Mutating a minibinder against a bacterial TfoX/Sxy family protein

The target was a bacterial TfoX/Sxy family protein, or possibly one domain of it, and the binder was an 85-residue miniprotein. All structures and outcomes here were predicted by computer, and none came from an experiment.

Target sequence: MNDLLAGLPALTHRRMFGAYGLYSAGRFFAIIDDGTLYLKADEALKEEFKEAGSIVFSYPMKDGEVATLNYWSLPEEALEDHELAKVWALKSIAIANPPKKR

Starting binder: DNSFIKKVIIKRENGELIIEIEILGMKIILRKRDGDGDGDIDIEKLDMIKEKLKVRMEKAENEEERKILKRMWQLLKIVMILILD

Backbone model:
């Protein structure tokens, strides 16, 4: 993560079964899984990710079915562009759920 | 029954998260409203299952069992994301 998301307010993380969950000021907004950053979306934001070529986070269910979570990979053009990565991350933070109690 | 994977239910209905997973005798049963309470108790349950899963993965005798255990590991990751989300 080489400071790609540096400067986000109160950035913290939590380990999760070999992946990481990311918080900004207590808002869970992102997942890092197998080296890929996935950002939380809602119905409107997912269309922006799709237009940028992002891939939705998916996982296998039973009987060959594949399910998804509304989390989308950081667009490739942002991988070496800190300012663009921050733009995307701030969009996800803005639609994230409020902080939960500890 | 003849399957290592007995039940996998992960869904949101009426503002409620519903999780029912049973794989290789390991069970996760969780129902909670979005945004309600803290997740500490639910995460503690997942940690106990995680430890059982680690032991089973070390003892796995064939590739079919290893594949199913890896799937359970992935499902636990999903459940934790949904709890924290």

The starting design laid its second helix across the target's strands. Along that helix, L75, I78, I81 and L82 covered a hydrophobic patch made up of target I31, F57, Y59 and L69, while M80 and L84 met target R14 and M16. Binder W73, L76 and M80, with L46 and K50 from the first helix, surrounded the target's loop residue F17. Salt bridges joined binder K77 to target D33, and the terminal D85 to target K40. Each trial was built on the incumbent, the leading design at that point, and compared with it.

Trial 1. D38Q, in a binder loop, left the ranking essentially unchanged. The aspartate had rested against target R102, and the glutamine leaned on K100 instead. Its negative charge seemed to contribute little, despite the basic residues of the target's tail. The starting design remained the incumbent.

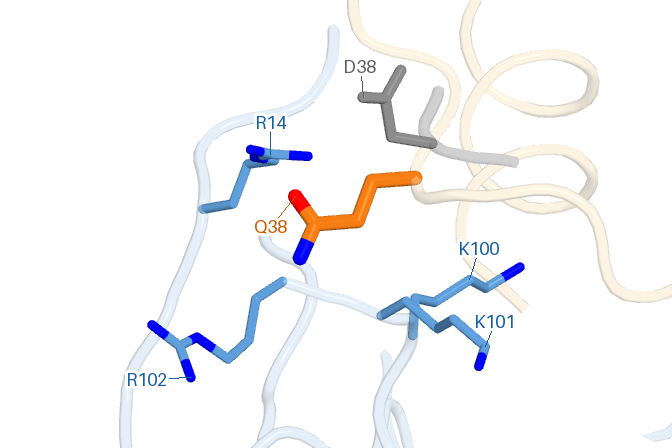
D38Q is shown near target K100, K101 and R102, with the old side chain gray, the new one orange and target residues blue. Here and below, any dashes link polar atoms that lie close in one sampled model; only those that persist from model to model count as bonds in the text.

Trial 2. D85G made a poorer predicted binder and was dropped. The aspartate had formed a salt bridge with target K40 and a hydrogen bond with Y71, whereas glycine offered only backbone hydrogen bonds, to K40 and N97. Either lost interaction could have mattered, as could glycine's greater flexibility at the end of the helix.

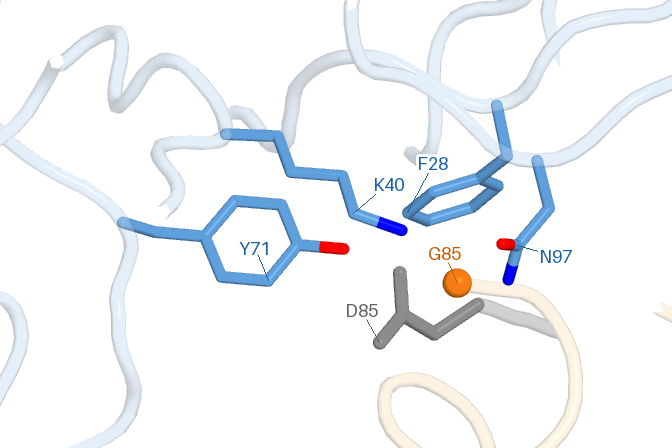
D85G is shown with target F28, K40, Y71 and N97.

Trial 3. I78K, in the second helix, ranked worse and was rejected. Isoleucine had nestled among target F57, Y59 and L69. Lysine hydrogen-bonded to Y59 and still reached L69, but lost F57. The new bond probably did not repay the cost of placing a charge in a hydrophobic patch.

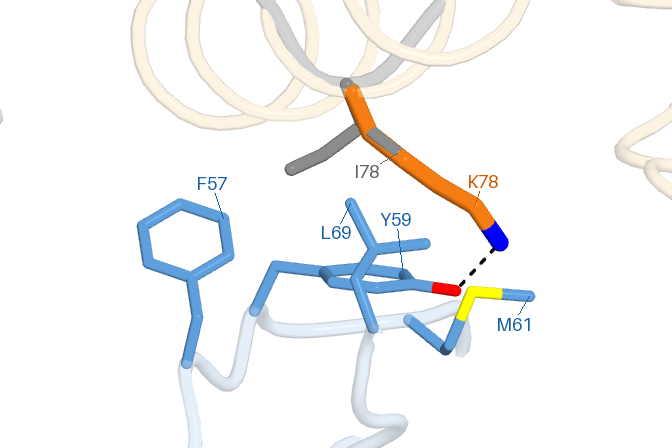
I78K appears beside target F57, Y59, M61 and L69.

Trial 4. L75A, I81V and L82I, all in the second helix, were together predicted to bind far more weakly. A75 still touched target Y59 and I82 still touched L69, while V81 kept I31 and L69 but exchanged M16 for Y71. Shortening two side chains and moving the branch point of a third may have loosened the hydrophobic fit, though no one mutation could be blamed. None was kept.

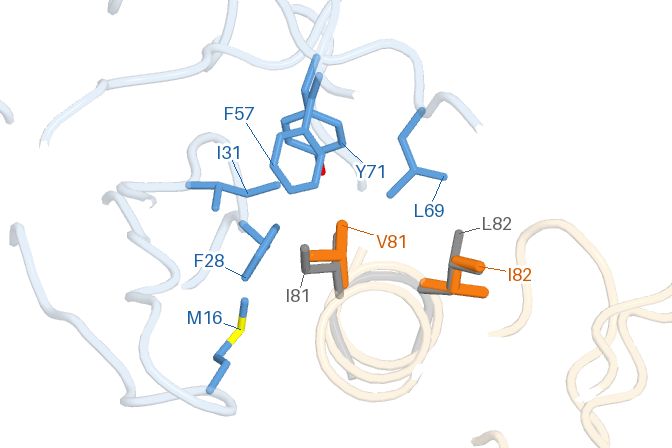
I81V and L82I are drawn with target M16, F28, I31, F57, L69 and Y71.

Trial 5. I78V gave a better predicted binder and became the incumbent. Valine, shorter by a carbon, held on to target Y59 and L69 and gave up F57. Elsewhere, binder I5 and V8 gained contact with target K62, and K77 with F17. A smaller side chain that, unlike lysine, stayed nonpolar may have let the helix settle more comfortably.

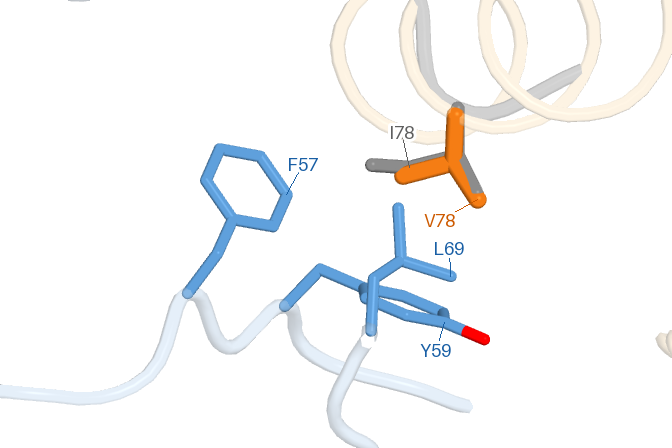
I78V is shown against target F57, Y59 and L69.

Trial 6. R71M, in the second helix, ranked about level with the incumbent and was not adopted. Arginine had lain against target P60 and hydrogen-bonded to the backbone of M61. Methionine made nonpolar contact with both residues, apparently an even trade for the bond.

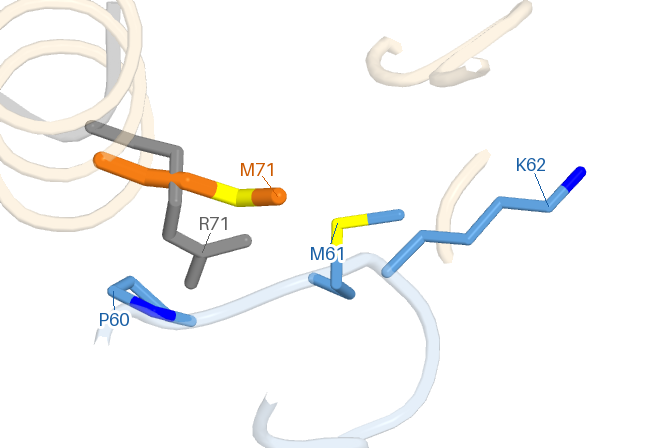
R71M is shown next to target P60, M61 and K62.

Trial 7. The combination of K6Y, G37N and R71M was expected to hurt, and was discarded. Position 6, in the first strand, only grazed target K62 with either side chain. The loop residue N37 reached K101, M71 touched P60 without arginine's hydrogen bond, and binder I5 and V8 lost their target contacts. Since R71M alone had been neutral, suspicion fell on the other two mutations or their combination.

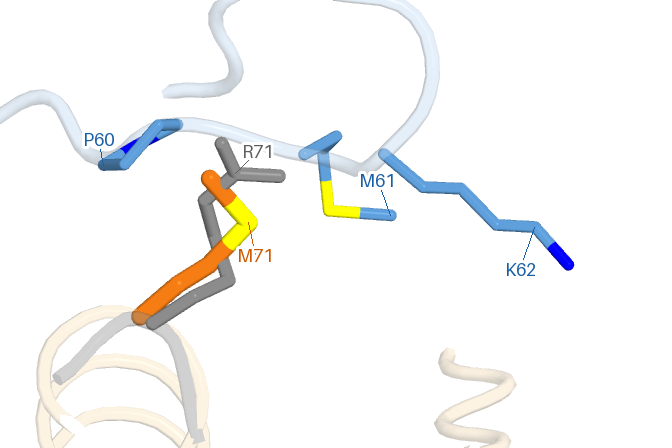
R71M is drawn with target P60, M61 and K62.

Trial 8. G37N on its own made no appreciable difference to the ranking, so the incumbent stood. Glycine had merely brushed target K101 and R102, and asparagine's firmer contact with K101 brought no evident benefit. That left K6Y as the likeliest cause of the previous setback.

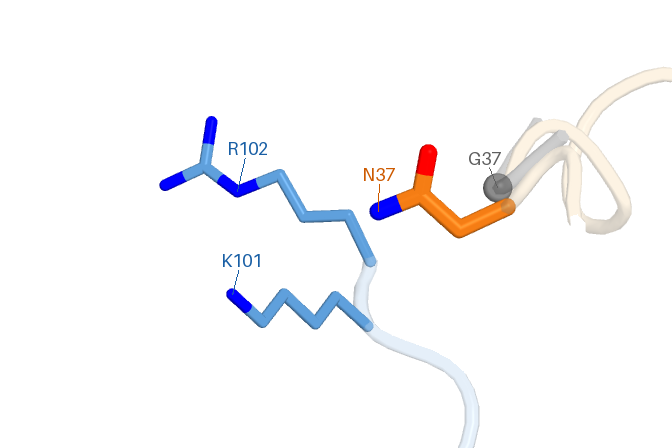
G37N appears near target K101 and R102.

Trial 9. A variant carrying I43M, V78Y and D85N ranked worse and was set aside. Position 43, in the first helix, stayed at the fringe of target R14. N85 replaced the salt bridge to K40 with hydrogen bonding and kept the bond to Y71. Y78 spread beyond Y59 and L69 to M61 and A67, while binder I5 and V8 lost their contacts. The large ring may have crowded a site that suited valine, but its effect was not isolated.

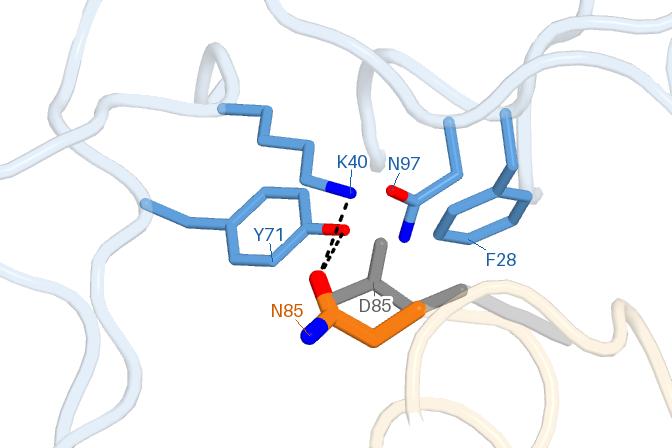
D85N is shown with target F28, K40, Y71 and N97.

Trial 10. D85S was predicted to bind about as tightly as the incumbent and was not retained. Serine lost the salt bridge but kept the hydrogen bond to target Y71, and its backbone bonded to K40 and N97. Set beside the glycine result, this suggested that a polar side chain reaching Y71 mattered more than a negative charge.

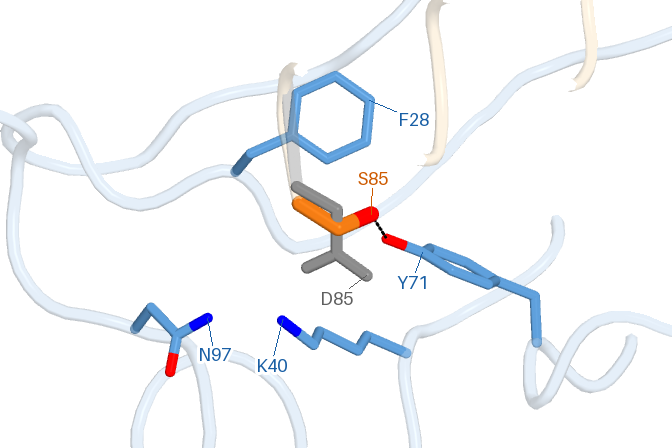
D85S is drawn among target F28, K40, Y71 and N97.

Trial 11. With I28V, G37N and G39V, the design was predicted to bind more tightly, and all three passed into the new incumbent. N37 now lay against target K100 and K101 and formed a backbone-to-backbone hydrogen bond with K101. V39, in the first helix, met K100 where glycine had made no lasting contact. Position 28, in the third strand, stayed off the interface. Replacing both glycines may have steadied this segment against the target's tail. G37N alone had been neutral, so at least one valine was probably needed.

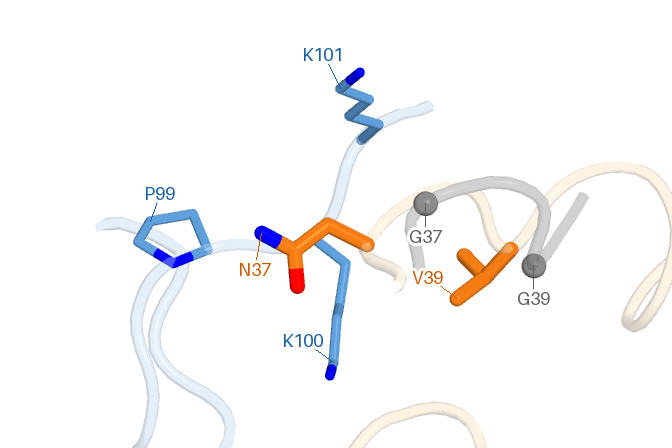
G37N and G39V are shown alongside target P99, K100 and K101.

Trial 12. D85S, repeated on the new incumbent, again ranked about the same and was left out. Serine gave up the salt bridge to target K40 and the close packing with Y71, but preserved the hydrogen bond to Y71. The charge thus looked dispensable in both backgrounds.

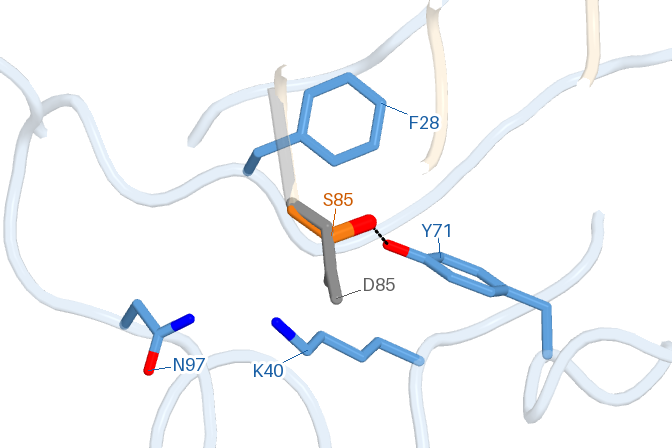
D85S is again shown with target F28, K40, Y71 and N97.

Trial 13. L75N produced a much poorer predicted binder and was rejected. Leucine had rested on target Y59, and asparagine abandoned it for a hydrogen bond to the backbone of P60. Binder V8 and D40 also lost their contacts with target M61 and R102. The aromatic ring seemed to need a sizable nonpolar partner, which would also fit the result of trial 4, where L75A was present.

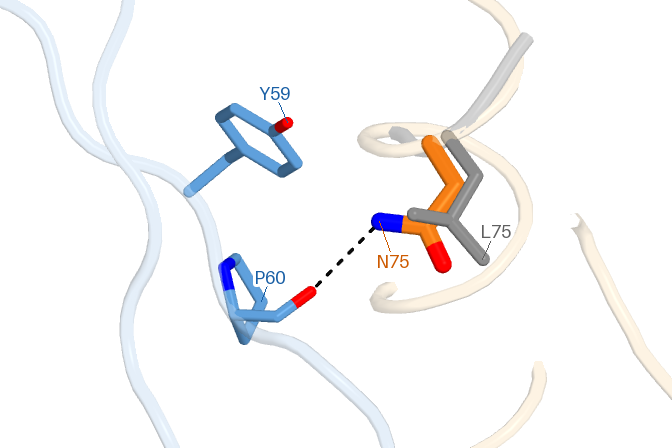
L75N appears beside target Y59 and P60.

Trial 14. K6Y alone ranked worse and was dropped, supporting the suspicion from trials 7 and 8. Neither residue made a lasting contact with the target, so direct interactions did not explain the result. Nearby, binder V8 lost target M61, as it had in trial 7, which hinted at an indirect effect on the first strand.

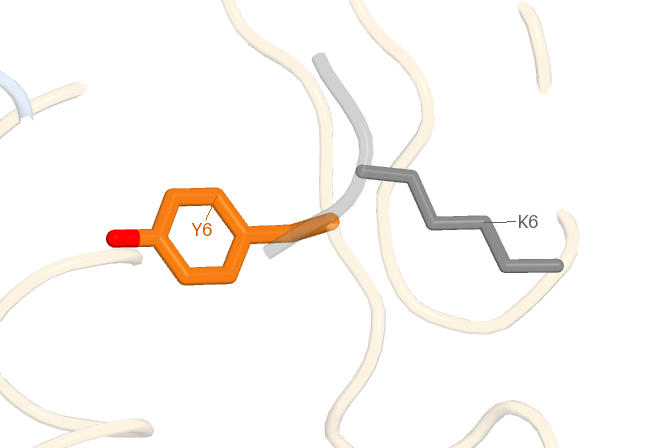
K6Y is shown with the old binder overlaid on the new pose and no target residue near enough to draw.

Trial 15. L84F, near the end of the second helix, was expected to hurt badly and was not kept. Leucine had contacted target F28, and phenylalanine added R14 and M16. However, binder I81 lost M16, D40 lost R102, and binder K32 came close to the like-charged target K100. The ring probably took up too much room and displaced its neighbors, despite touching more of the target.

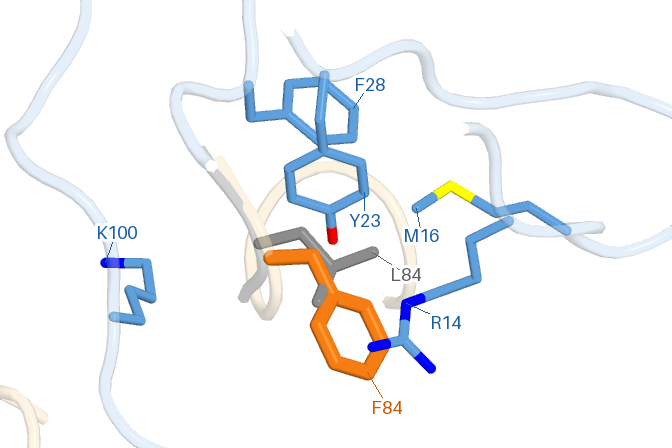
L84F is drawn with target R14, M16, Y23, F28 and K100.

Trial 16. L46D, in the first helix, ranked far worse and was discarded. Leucine had only skimmed target F17 in the incumbent, and the variant could not be placed reliably on the target, so no new contacts could be read. A charge here may have upset the binder's own packing or the nonpolar surroundings of F17.

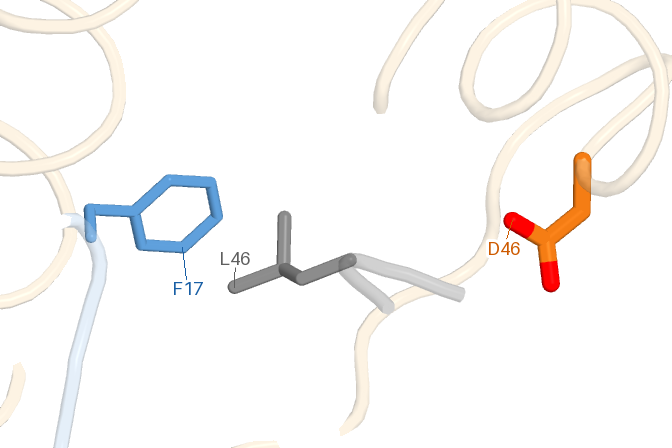
L46D is shown near target F17, with the variant overlaid on the earlier design's pose.

Trial 17. K77E, in the second helix, was predicted to bind more weakly, leaving the incumbent in place. Lysine had lain along target F17 and A19 and formed a salt bridge with D33. Glutamate kept A19 and hydrogen-bonded to the backbone of G18 and A19. Those bonds apparently could not make up for losing the bridge and bringing a negative charge toward D33.

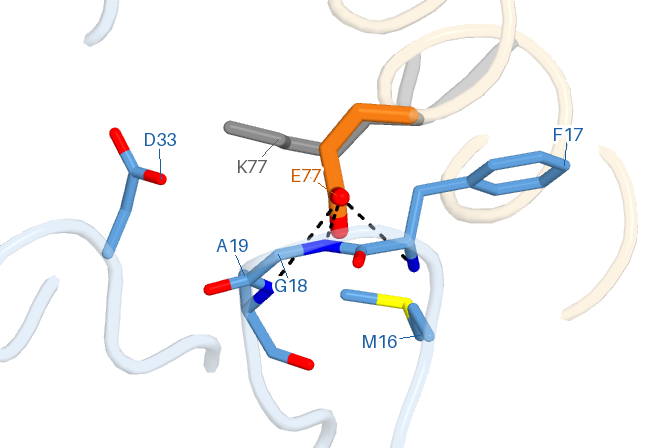
K77E appears with target M16, F17, G18, A19 and D33.

Trial 18. F4L, R66K and R71M together left predicted binding much as it was, and were not carried forward. Position 4, in a loop, and position 66, in the second helix, stayed clear of the target before and after. M71 traded arginine's contact with target P60 and hydrogen bond to M61 for nonpolar contact with M61, echoing the tolerance seen in trial 6.

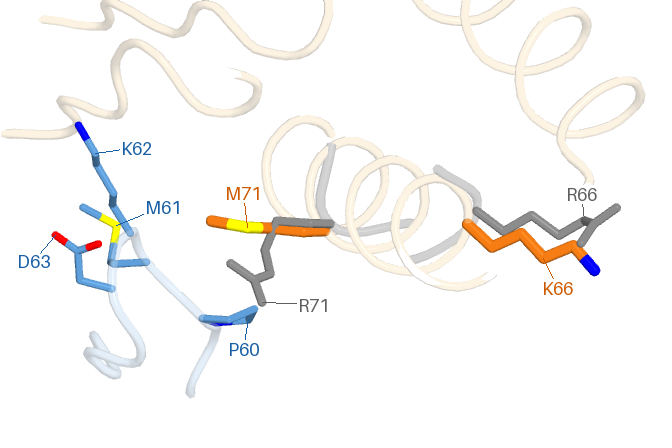
R71M and R66K are shown with target P60, M61, K62 and D63.

The best design overall came from trial 11 and differed from the start by I28V, G37N, G39V and I78V. It ranked better than the starting design, and its interface was predicted with confidence.

Final binder: DNSFIKKVIIKRENGELIIEIEILGMKVILRKRDGDNDVDIDIEKLDMIKEKLKVRMEKAENEEERKILKRMWQLLKVVMILILD

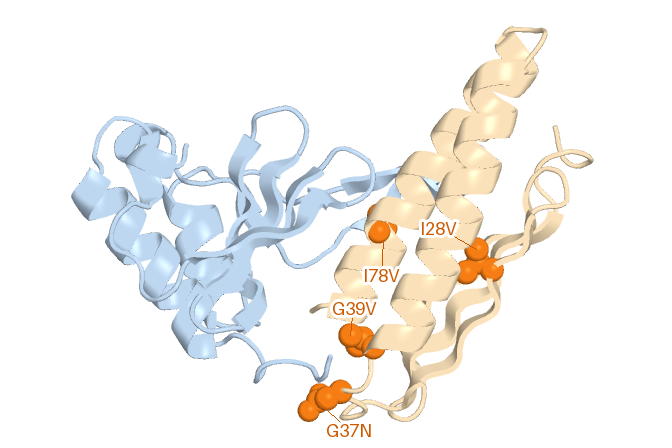
The final complex is shown with the target pale blue, the binder pale orange and the changed side chains as orange spheres.

For this target, the predictions favored a helix with closely fitted aliphatic side chains: leucine at binder position 75 against target Y59, a compact valine at 78 against Y59 and L69, and leucine at 84 against F28. Binder I81 and L82 extended that surface but were changed only in combination, while W73, L76 and M80 enclosed target F17 and were never varied.

Among the polar contacts, the predictions favored lysine at 77 opposite target D33, and a side chain at 85 able to bond with Y71, either aspartate or serine. Position 71 accepted arginine or methionine. N37 and V39, introduced along with V28, added a hold on target K100 and K101.

The predictions argued against a charge at 46 or 78, asparagine at 75, an acid at 77, an aromatic ring at 84, glycine at 85 and tyrosine at 6. Extra contacts counted for little when the side chain's size or polarity did not suit its site.